Q: The target is a peptidoglycan-binding domain-containing protein from Streptomyces, possibly just one domain of it: MPGEGEEEAVTLSLGSSGPEVRELQRRLEAVWAYHGRINGRFDEEVQEAVARYQSWRYVQDDPEGVYGPTTRRLLEENTPEV

The starting binder is a nanobody: EVQLVESGGGLVQPGGSLRLSCAASGFTLSIFIMSWVRQAPGKGLEWIGVISSSGRTKYNPSLKSLVTISRDNSKNTLYLQMNSLRAEDTATYYCARTIFFLSGTLIIEFDIWGQGTTVTVSS

Predicted structure:
């Protein structure tokens, strides 16, 4: 299970929900890591998409499948029009 | 050891068809976005298309009617089907592992390339 004390504005993980998850889903779709619905729910499909993106970009500083500060910074830099 | 090996190239007559293969080893092909790219003699690289981890494809609009990208996950192999070939399709064809693709702008980056397979279209 994702850790206790999750920060909604910074770290998103399995079980997270809301507008920041919708933004994440749009950004992952833009880089073709994710092709599911833009519904604001961080489910297993979103988790796998984050993990794929991390593998492609060699992200080491965040846990696999967790949208942490390093993954967010890189994805936002690469998808500025989202 | 990560490697991509293309095959299936050769001489074909105008109007003909050809299927190229790209065998991947050292990684699971279906995790990555994969691309086909070609280079005609004396010309720059021309992107042909991509296929996503879920099988979604996007093609160069000028080639869209001539090509189909597919893969067979059980063989860890990527394919390029080409139809109605013309002399201008003579080129070396490469598969490449894609590490960044921005779909709206066609910005694309590759980390691993195959050696290429040569297709010559001539009567």
């Amino acid at each position: 299970m994702p850790g206790e004390g999750e920060e909604e504005a910074v770290t998103l993980s399995l079980g997270s929900s809301g507008p920041e998850v919708r933004e994440l889903q749009r950004r992952l779709e833009a880089v073709w890591a994710y092709h599911g619905r833009i519904n604001g729910r961080f489910d297993e499909e979103v988790q796998e998409a984050v993990a794929r993106y991390q593998s492609w970009r060699y992200v080491q500083d965040d846990p696999e499948g967790v949208y942490g500060p390093t993954t967010r910074r890189l994805l936002e830099e690469n998808t500025p029009e989202v | 050891e990560v490697q991509l090996v293309e095959s299936g190239g050769g001489l074909v007559q105008p109007g003909g068809s050809l299927r190229l293969s790209c065998a991947a080893s050292g990684f699971t092909l279906s995790i990555f976005i994969m691309s086909w790219v070609r280079q005609a003699p004396g010309k720059g690289l021309e992107w042909i298309g991509v296929i996503s981890s879920s099988g979604r494809t996007k093609y160069n609009p000028s080639l869209k009617s001539l090509v189909t990208i597919s893969r067979d996950n059980s063989k860890n192999t990527l394919y390029l089907q080409m139809n109605s070939l013309r002399a201008e399709d003579t080129a070396t064809y490469y598969c490449a592992r894609t590490i960044f693709f921005l779909s709206g702008t066609l910005i694309i980056e590759f980390d691993i390339w195959g050696q290429g397979t040569t297709v010559t279209v001539s009567s």

Where do they meet?

A: Numbering each chain sequentially, with no antibody scheme, the target's Trp32 touches all three CDR loops of the binder. CDR1 also lies against target Trp56, CDR2 reaches target Glu29, His35 and Arg52, and CDR3 meets target Ala30, Val31, Arg57 and Asn78. These structures and all the binding effects are model predictions, so experiments might show something different.

Q: Binder Ser52, in CDR2, rests against target Trp32 and His35 and hydrogen-bonds to the histidine. Say whether S52Q raises binding.

A: It doesn't; it lowers predicted binding sharply. The mutant cannot be placed reliably on the target, so its contacts are unknown. Glutamine may be too long for the space serine occupies.

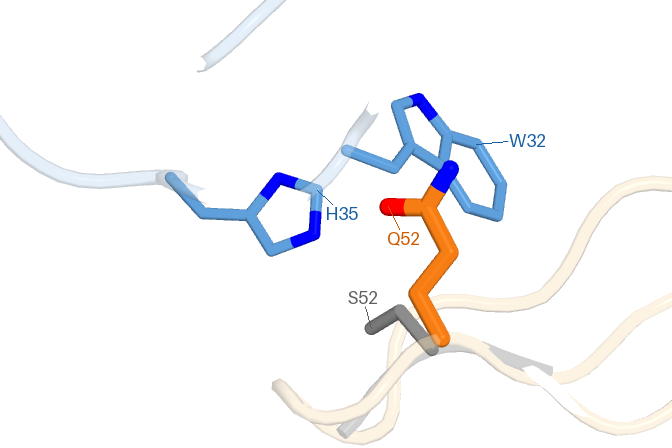
S52Q laid onto the earlier design's pose, with the old side chain gray, the new one orange, and target Trp32 and His35 blue. Dashes in these pictures mark polar contacts in a single prediction; the discussion ignores those that don't recur across predictions.

Q: Next door, binder Ser53 touches target Arg52. What would you expect S53F to do to binding strength, if anything?

A: Probably strengthen it greatly, so this mutant becomes the incumbent, the design that further mutations build on. Phe53 keeps target Arg52 and adds Ala33 and His35, while binder Arg97 gains a hydrogen bond to target Tyr58. The ring likely covers surface that serine is too small to reach.

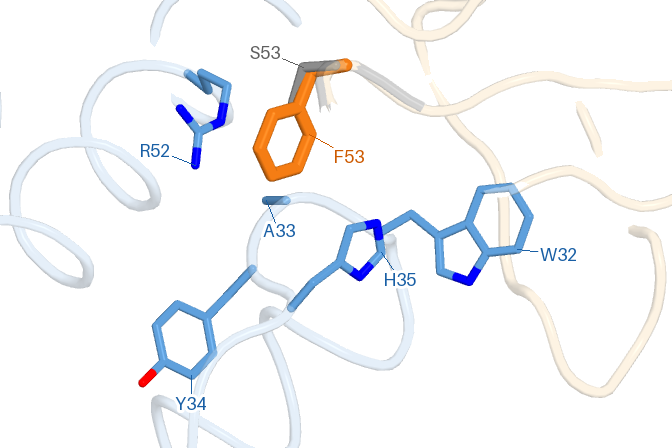
S53F with target Trp32, Ala33, Tyr34, His35 and Arg52.

Q: In CDR3, binder Leu102 sits against target Ala30. What's the binding outcome of L102D?

A: A large predicted reduction. Asp102 makes no lasting contact, and binder Phe100 comes away from target Arg57. In this setting, a charged carboxylate seems a poor substitute for leucine against alanine's methyl group.

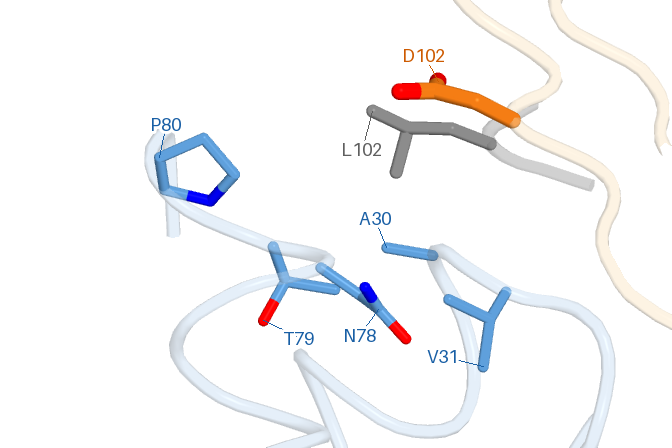
L102D with target Ala30, Val31, Asn78, Thr79 and Pro80.

Q: Binder Arg56, in CDR2, forms a salt bridge with target Glu29 and lies along Trp32 and His35. Would the R56W mutant be preferred over the incumbent for engaging the target?

A: No; neither is predicted to bind better, so arginine stays. The tryptophan still meets target Trp32 and His35 but gives up the salt bridge. Either that bridge is worth little or the ring makes up for it.

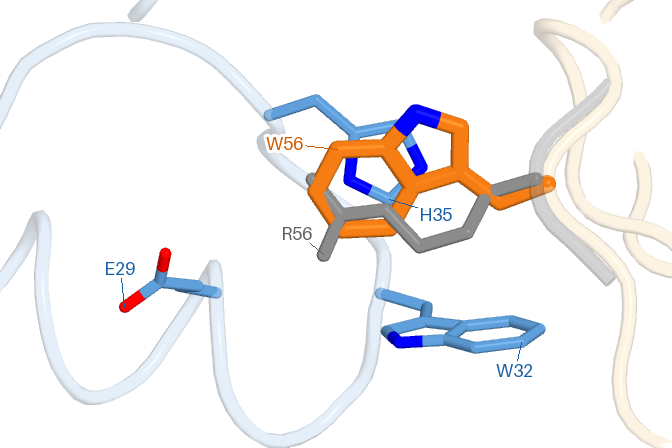
R56W beside target Glu29, Trp32 and His35.

Q: Binder Ile51, also in CDR2, only grazes target Trp32. Is binding impaired by I51L?

A: Yes, predicted binding is impaired. Leu51 has no consistent contact with the target, but so small a change hardly explains the loss. Isoleucine may help support the loop from within the nanobody.

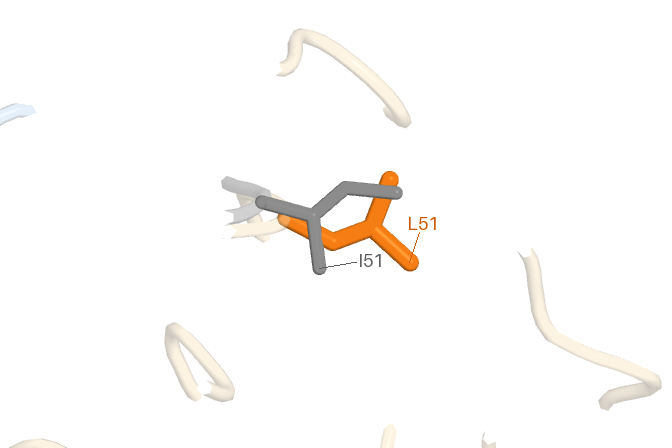
I51L, with no target residue near enough to draw.

Q: Binder Phe100, in CDR3, nestles against target Val31, Arg57 and Asn78. Say whether F100T raises binding.

A: It doesn't; modelled binding falls. Thr100 merely brushes target Arg57, and binder Glu109 loses its salt bridge to that arginine. Threonine is probably too short to span the patch the ring covers.

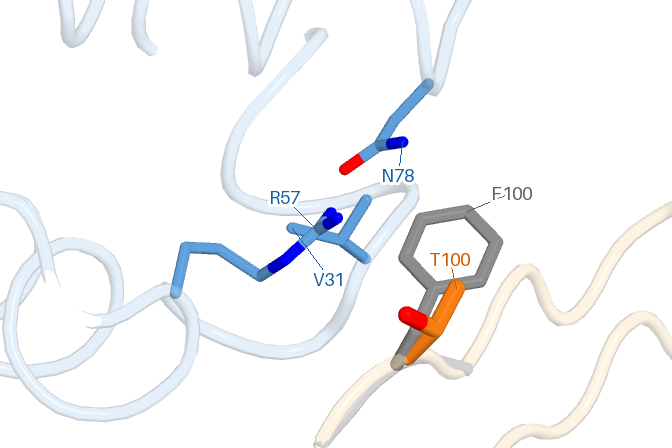
F100T with target Val31, Arg57 and Asn78.

Q: Back to binder Arg56, with its bridge to target Glu29 and its packing against Trp32 and His35. What would you expect from R56I?

A: Probably no real change in binding, and the incumbent stands. Isoleucine also keeps the packing without the bridge. With such different side chains doing equally well, the charge pair looks dispensable, as salt bridges exposed to water often are.

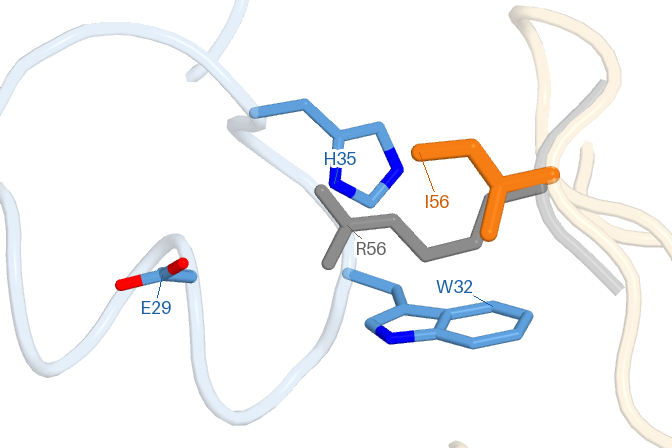
R56I beside target Glu29, Trp32 and His35.

Q: In CDR1, binder Ile33 contacts both Trp32 and Trp56 of the target. What's the binding outcome of I33F?

A: A steep reduction in computed binding. Phe33 still reaches both tryptophans, and binder Phe53 picks up target Trp56. However, binder Val50 loses target Trp32, and binder Ser52 loses its packing and hydrogen bond with target His35. The bulkier ring appears to push neighbouring contacts apart.

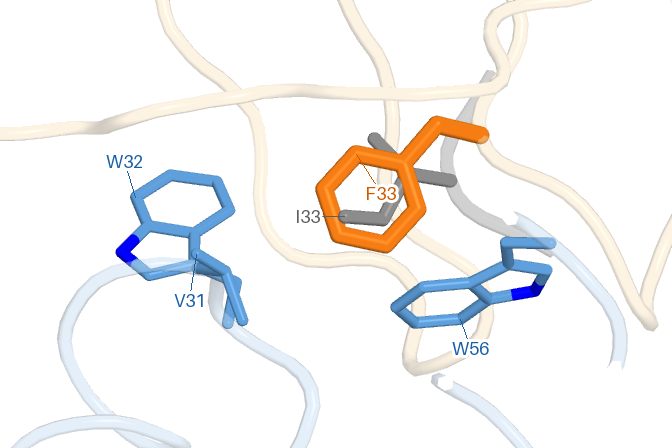
I33F with target Val31, Trp32 and Trp56.

Q: Take binder Leu102 again, resting on target Ala30. Would the L102V mutant be preferred over the incumbent?

A: No, the incumbent is predicted to bind far better. Val102 only skims target Ala30, Val31 and Asn78. Binder Phe100 loses target Val31, and the bridge from binder Glu109 to target Arg57 goes. Being nonpolar is apparently not enough here; leucine's extra reach may help seat the loop.

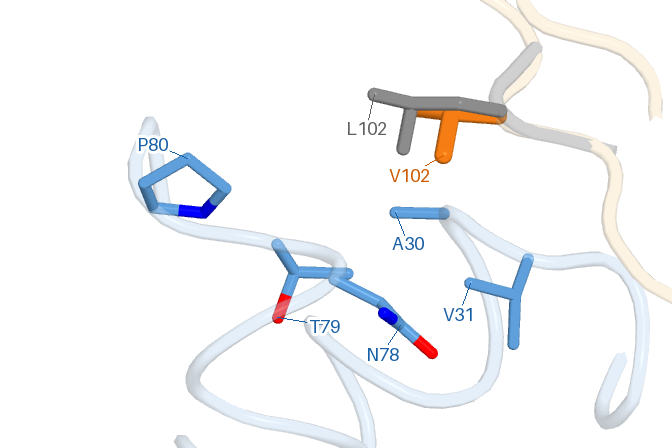
L102V with target Ala30, Val31, Asn78, Thr79 and Pro80.

Q: Binder Ile33 spans target Trp32 and Trp56, and valine is one carbon smaller. Is binding impaired by I33V?

A: Yes, the prediction is weaker binding. Val33 keeps target Trp56 but loses Trp32, and binder Glu109 again parts from target Arg57. With phenylalanine seemingly too large and valine too small, this position appears to need a close fit.

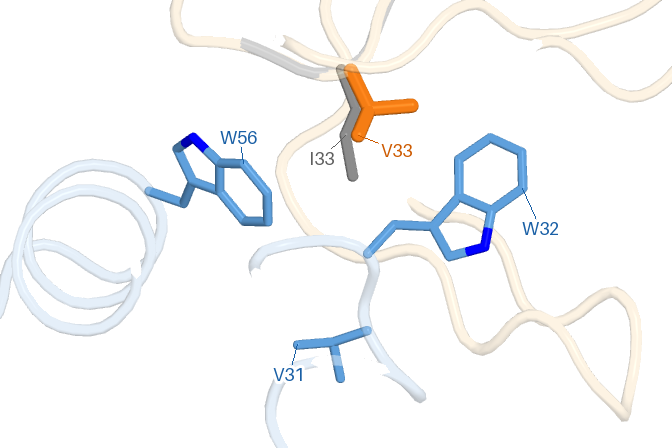
I33V with target Val31, Trp32 and Trp56.

Q: Binder Phe101, in CDR3, leans on target Trp32. Say whether F101T raises binding.

A: It doesn't; predicted binding drops a long way. Thr101 meets target Asn78 instead, binder Leu102 forms a backbone hydrogen bond with that asparagine, and binder Phe53 and Phe100 move onto target Trp32. Meanwhile Phe100 leaves target Arg57 and Asn78, and binder Ser103 loses its backbone-to-backbone bond with target Ala30. The original ring probably holds CDR3 in register, and the new contacts do not repay the rearrangement.

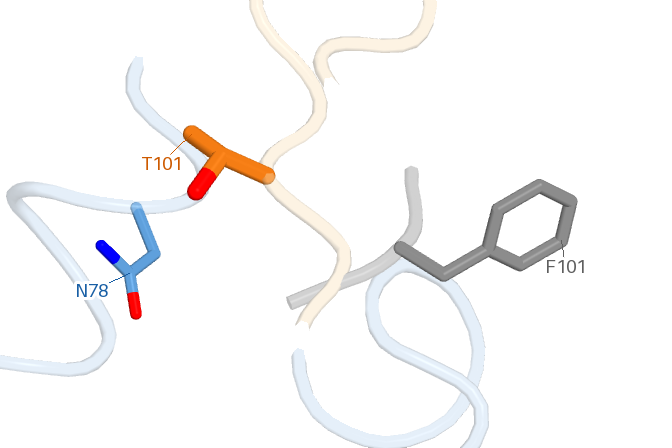
F101T near target Asn78, with the old binder laid onto the new pose.

Q: Binder Lys58, in CDR2, also touches target Trp32. What would you expect K58F to do to binding?

A: Probably weaken it. Phe58 touches the same tryptophan, so the contacts don't account for the difference. Offering one aromatic ring to another is no guarantee of a gain.

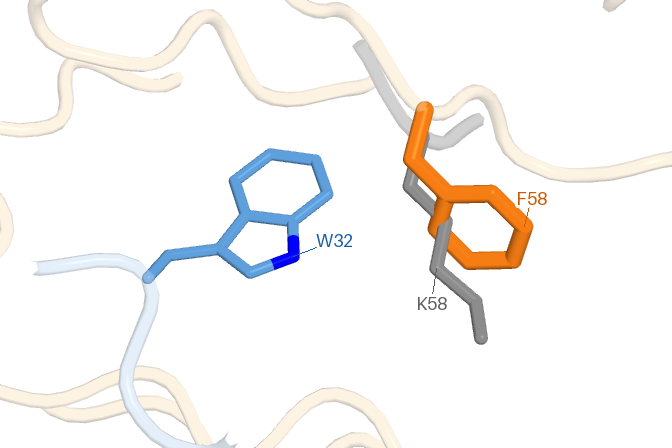
K58F beside target Trp32.

Q: Return to binder Ser52, tucked against target Trp32 and hydrogen-bonded to His35. What's the binding outcome of S52I?

A: A large predicted reduction, with no trustworthy bound arrangement to inspect. Polar glutamine and nonpolar isoleucine both fare badly, which suggests limited room, though losing serine's hydroxyl could also matter.

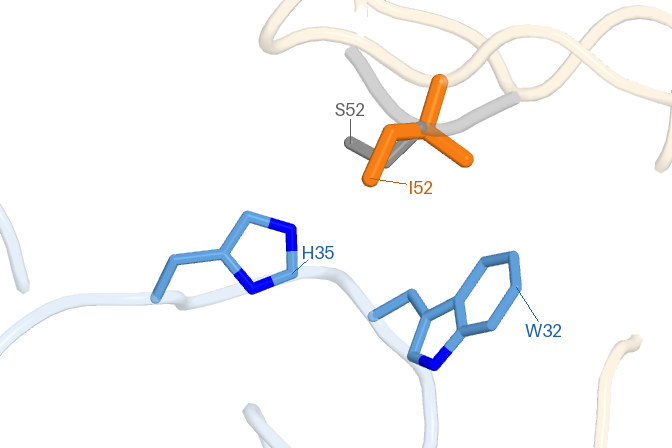
S52I with target Trp32 and His35.

Q: In the incumbent, binder Arg97 of CDR3 hydrogen-bonds to target Tyr58. Would the R97I mutant be preferred?

A: No, the incumbent's computed binding is much stronger. Ile97 holds no stable contact with the target. Binder Ser52 also loses its packing with target His35, binder Phe100 its contact with target Val31, and binder Glu109 its bridge to target Arg57. Arginine may both supply a long-reaching hydrogen bond donor and help shape the loop.

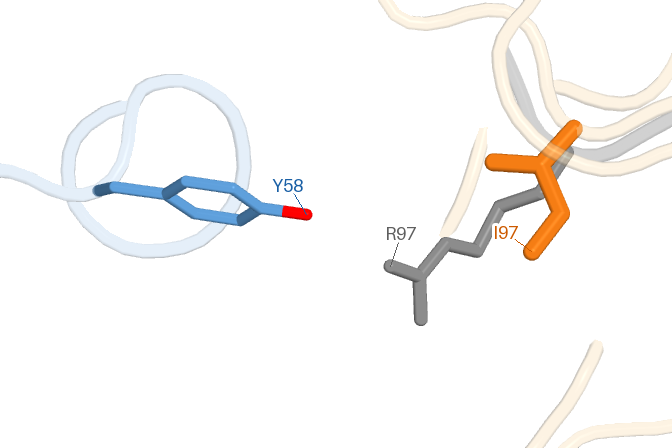
R97I beside target Tyr58.

Q: Binder Phe32, in CDR1, lies against target Trp56. Is binding impaired by F32V?

A: Yes, it is impaired in the model. Val32 scarcely reaches target Trp56, and although binder Phe53 now touches that residue, this doesn't make up the loss. A broad ring likely covers tryptophan better than a short branched chain can.

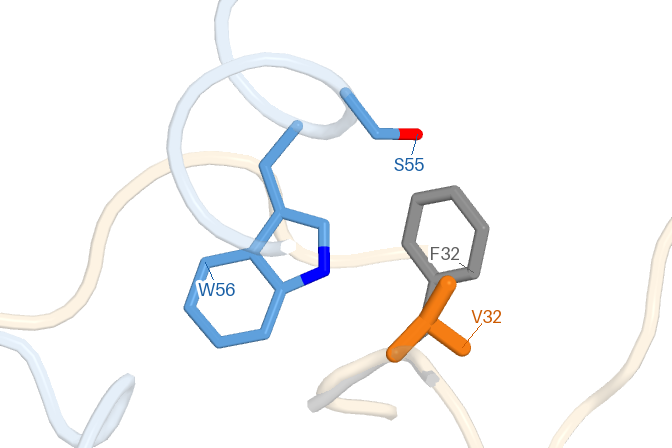
F32V with target Ser55 and Trp56.

Q: Binder Ile99, in CDR3, touches target Trp56, and its backbone hydrogen-bonds to target Arg57. Say whether I99F raises binding.

A: It does, by the prediction, and I99F joins S53F in the incumbent. Phe99 lies against target Arg57 and Tyr58, although binder Phe100 loses target Val31 and binder Glu109 loses its bridge to Arg57. An aromatic face suits both arginine's flat, charged end and tyrosine's ring, which plausibly outweighs those losses.

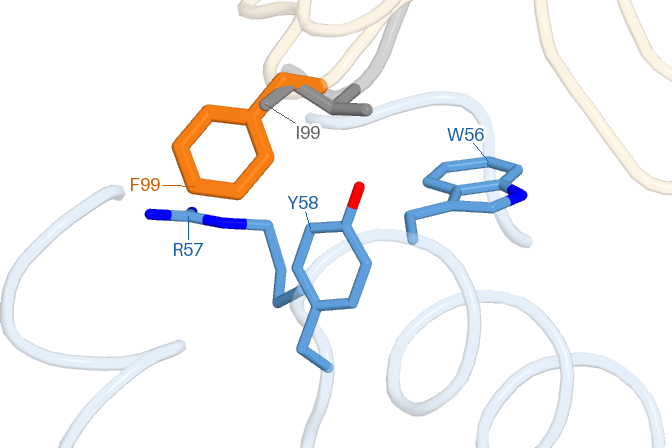
I99F with target Trp56, Arg57 and Tyr58.

Q: In this new incumbent, binder Ile33 still contacts target Trp32 and Trp56. What would you expect I33F to do now?

A: Probably weaken binding severely, as before. Phe33 retains both tryptophans and binder Phe53 gains target Trp56, but binder Ile31 loses target Arg52 and binder Val50 loses target Trp32. Crowding remains the likely cause.

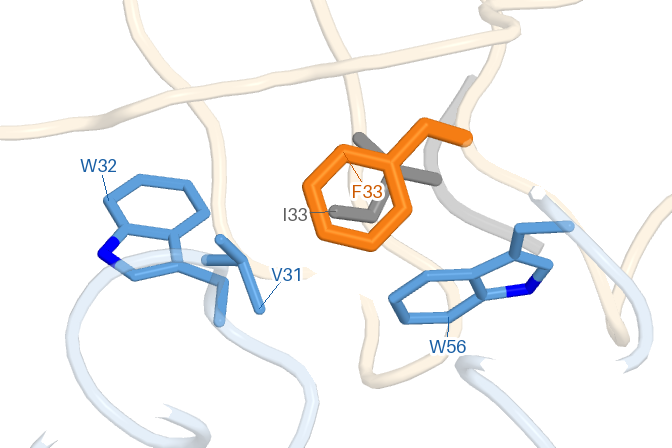
I33F in the Phe99 design, with target Val31, Trp32 and Trp56.

Q: And for that same isoleucine against the target's tryptophans, what's the binding outcome of I33Y?

A: Another large predicted reduction. This mutant has no dependable placement, so its contacts can't be described. Tyrosine presumably brings phenylalanine's excess bulk plus a hydroxyl that needs a partner.

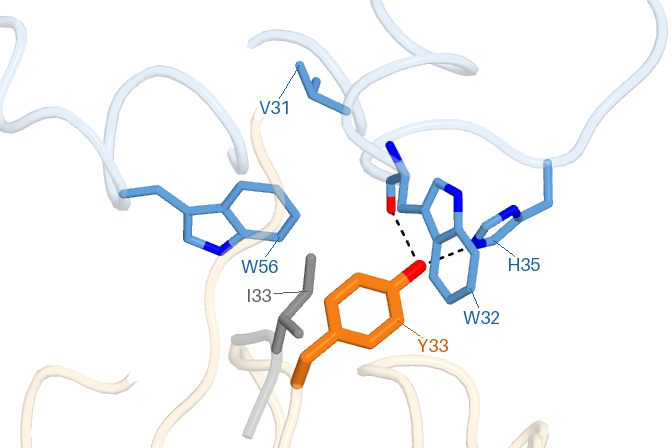
I33Y with target Val31, Trp32, His35 and Trp56.

Q: Binder Leu102 still rests on target Ala30. With Phe99 in the binder, would the L102D mutant be preferred over the incumbent?

A: No; neither is predicted to bind better, and leucine stays. Asp102 lightly touches target Ala30 and Asn78. Binder Phe100 again loses target Arg57, but now binder Arg56 gains a hydrogen bond to target His35 and binder Phe101 reaches target Val31. Perhaps Phe99, by covering Arg57 itself, cushions a mutation that is very costly without it.

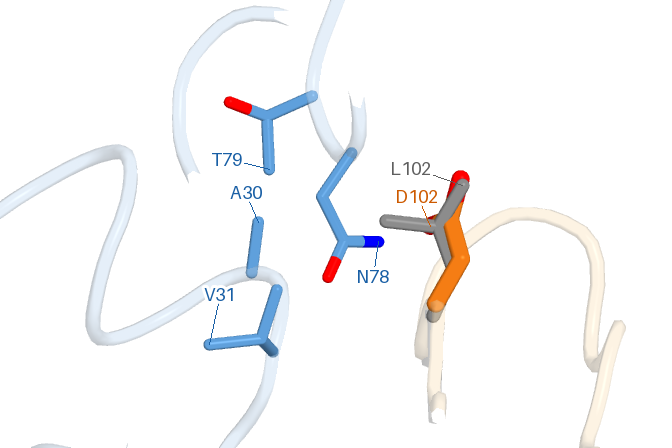
L102D in the Phe99 design, with target Ala30, Val31, Asn78 and Thr79.

Q: Which design comes out best overall?

A: The one carrying S53F and I99F, which has a confidently modelled interface and is predicted to bind far better than the start: EVQLVESGGGLVQPGGSLRLSCAASGFTLSIFIMSWVRQAPGKGLEWIGVISFSGRTKYNPSLKSLVTISRDNSKNTLYLQMNSLRAEDTATYYCARTFFFLSGTLIIEFDIWGQGTTVTVSS

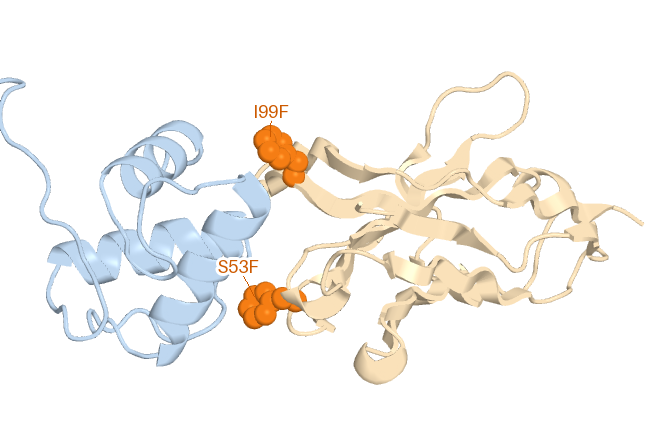
The whole final complex, with the target pale blue, the binder pale orange, and the S53F and I99F side chains as orange spheres.

Q: What does this target want from a binder?

A: The predictions favor close packing around target Trp32 and Trp56, extended by aromatic rings where there is room. That means phenylalanine at binder position 53, over target Ala33, Tyr34, His35 and Arg52, and at 99, against target Arg57 and Tyr58. They also favor keeping binder Phe32, Phe100 and Phe101, each better than the smaller replacement tried, and Arg97, which hydrogen-bonds to target Tyr58.

Elsewhere in the binder, fit seems to count for more than bulk. Position 33 does best with isoleucine and position 52 with little serine, so avoid rings at the first and larger side chains at the second. Ile51 and Lys58 are best left alone, for reasons that are unclear, and leucine is the safest choice at 102, though its importance depends on the rest of the loop.

Salt bridges appear less important. Binder position 56 accepts arginine, tryptophan or isoleucine, all of which cover target Trp32 and His35, and the design with the strongest predicted binding does without the starting bridges to target Glu29 and Arg57.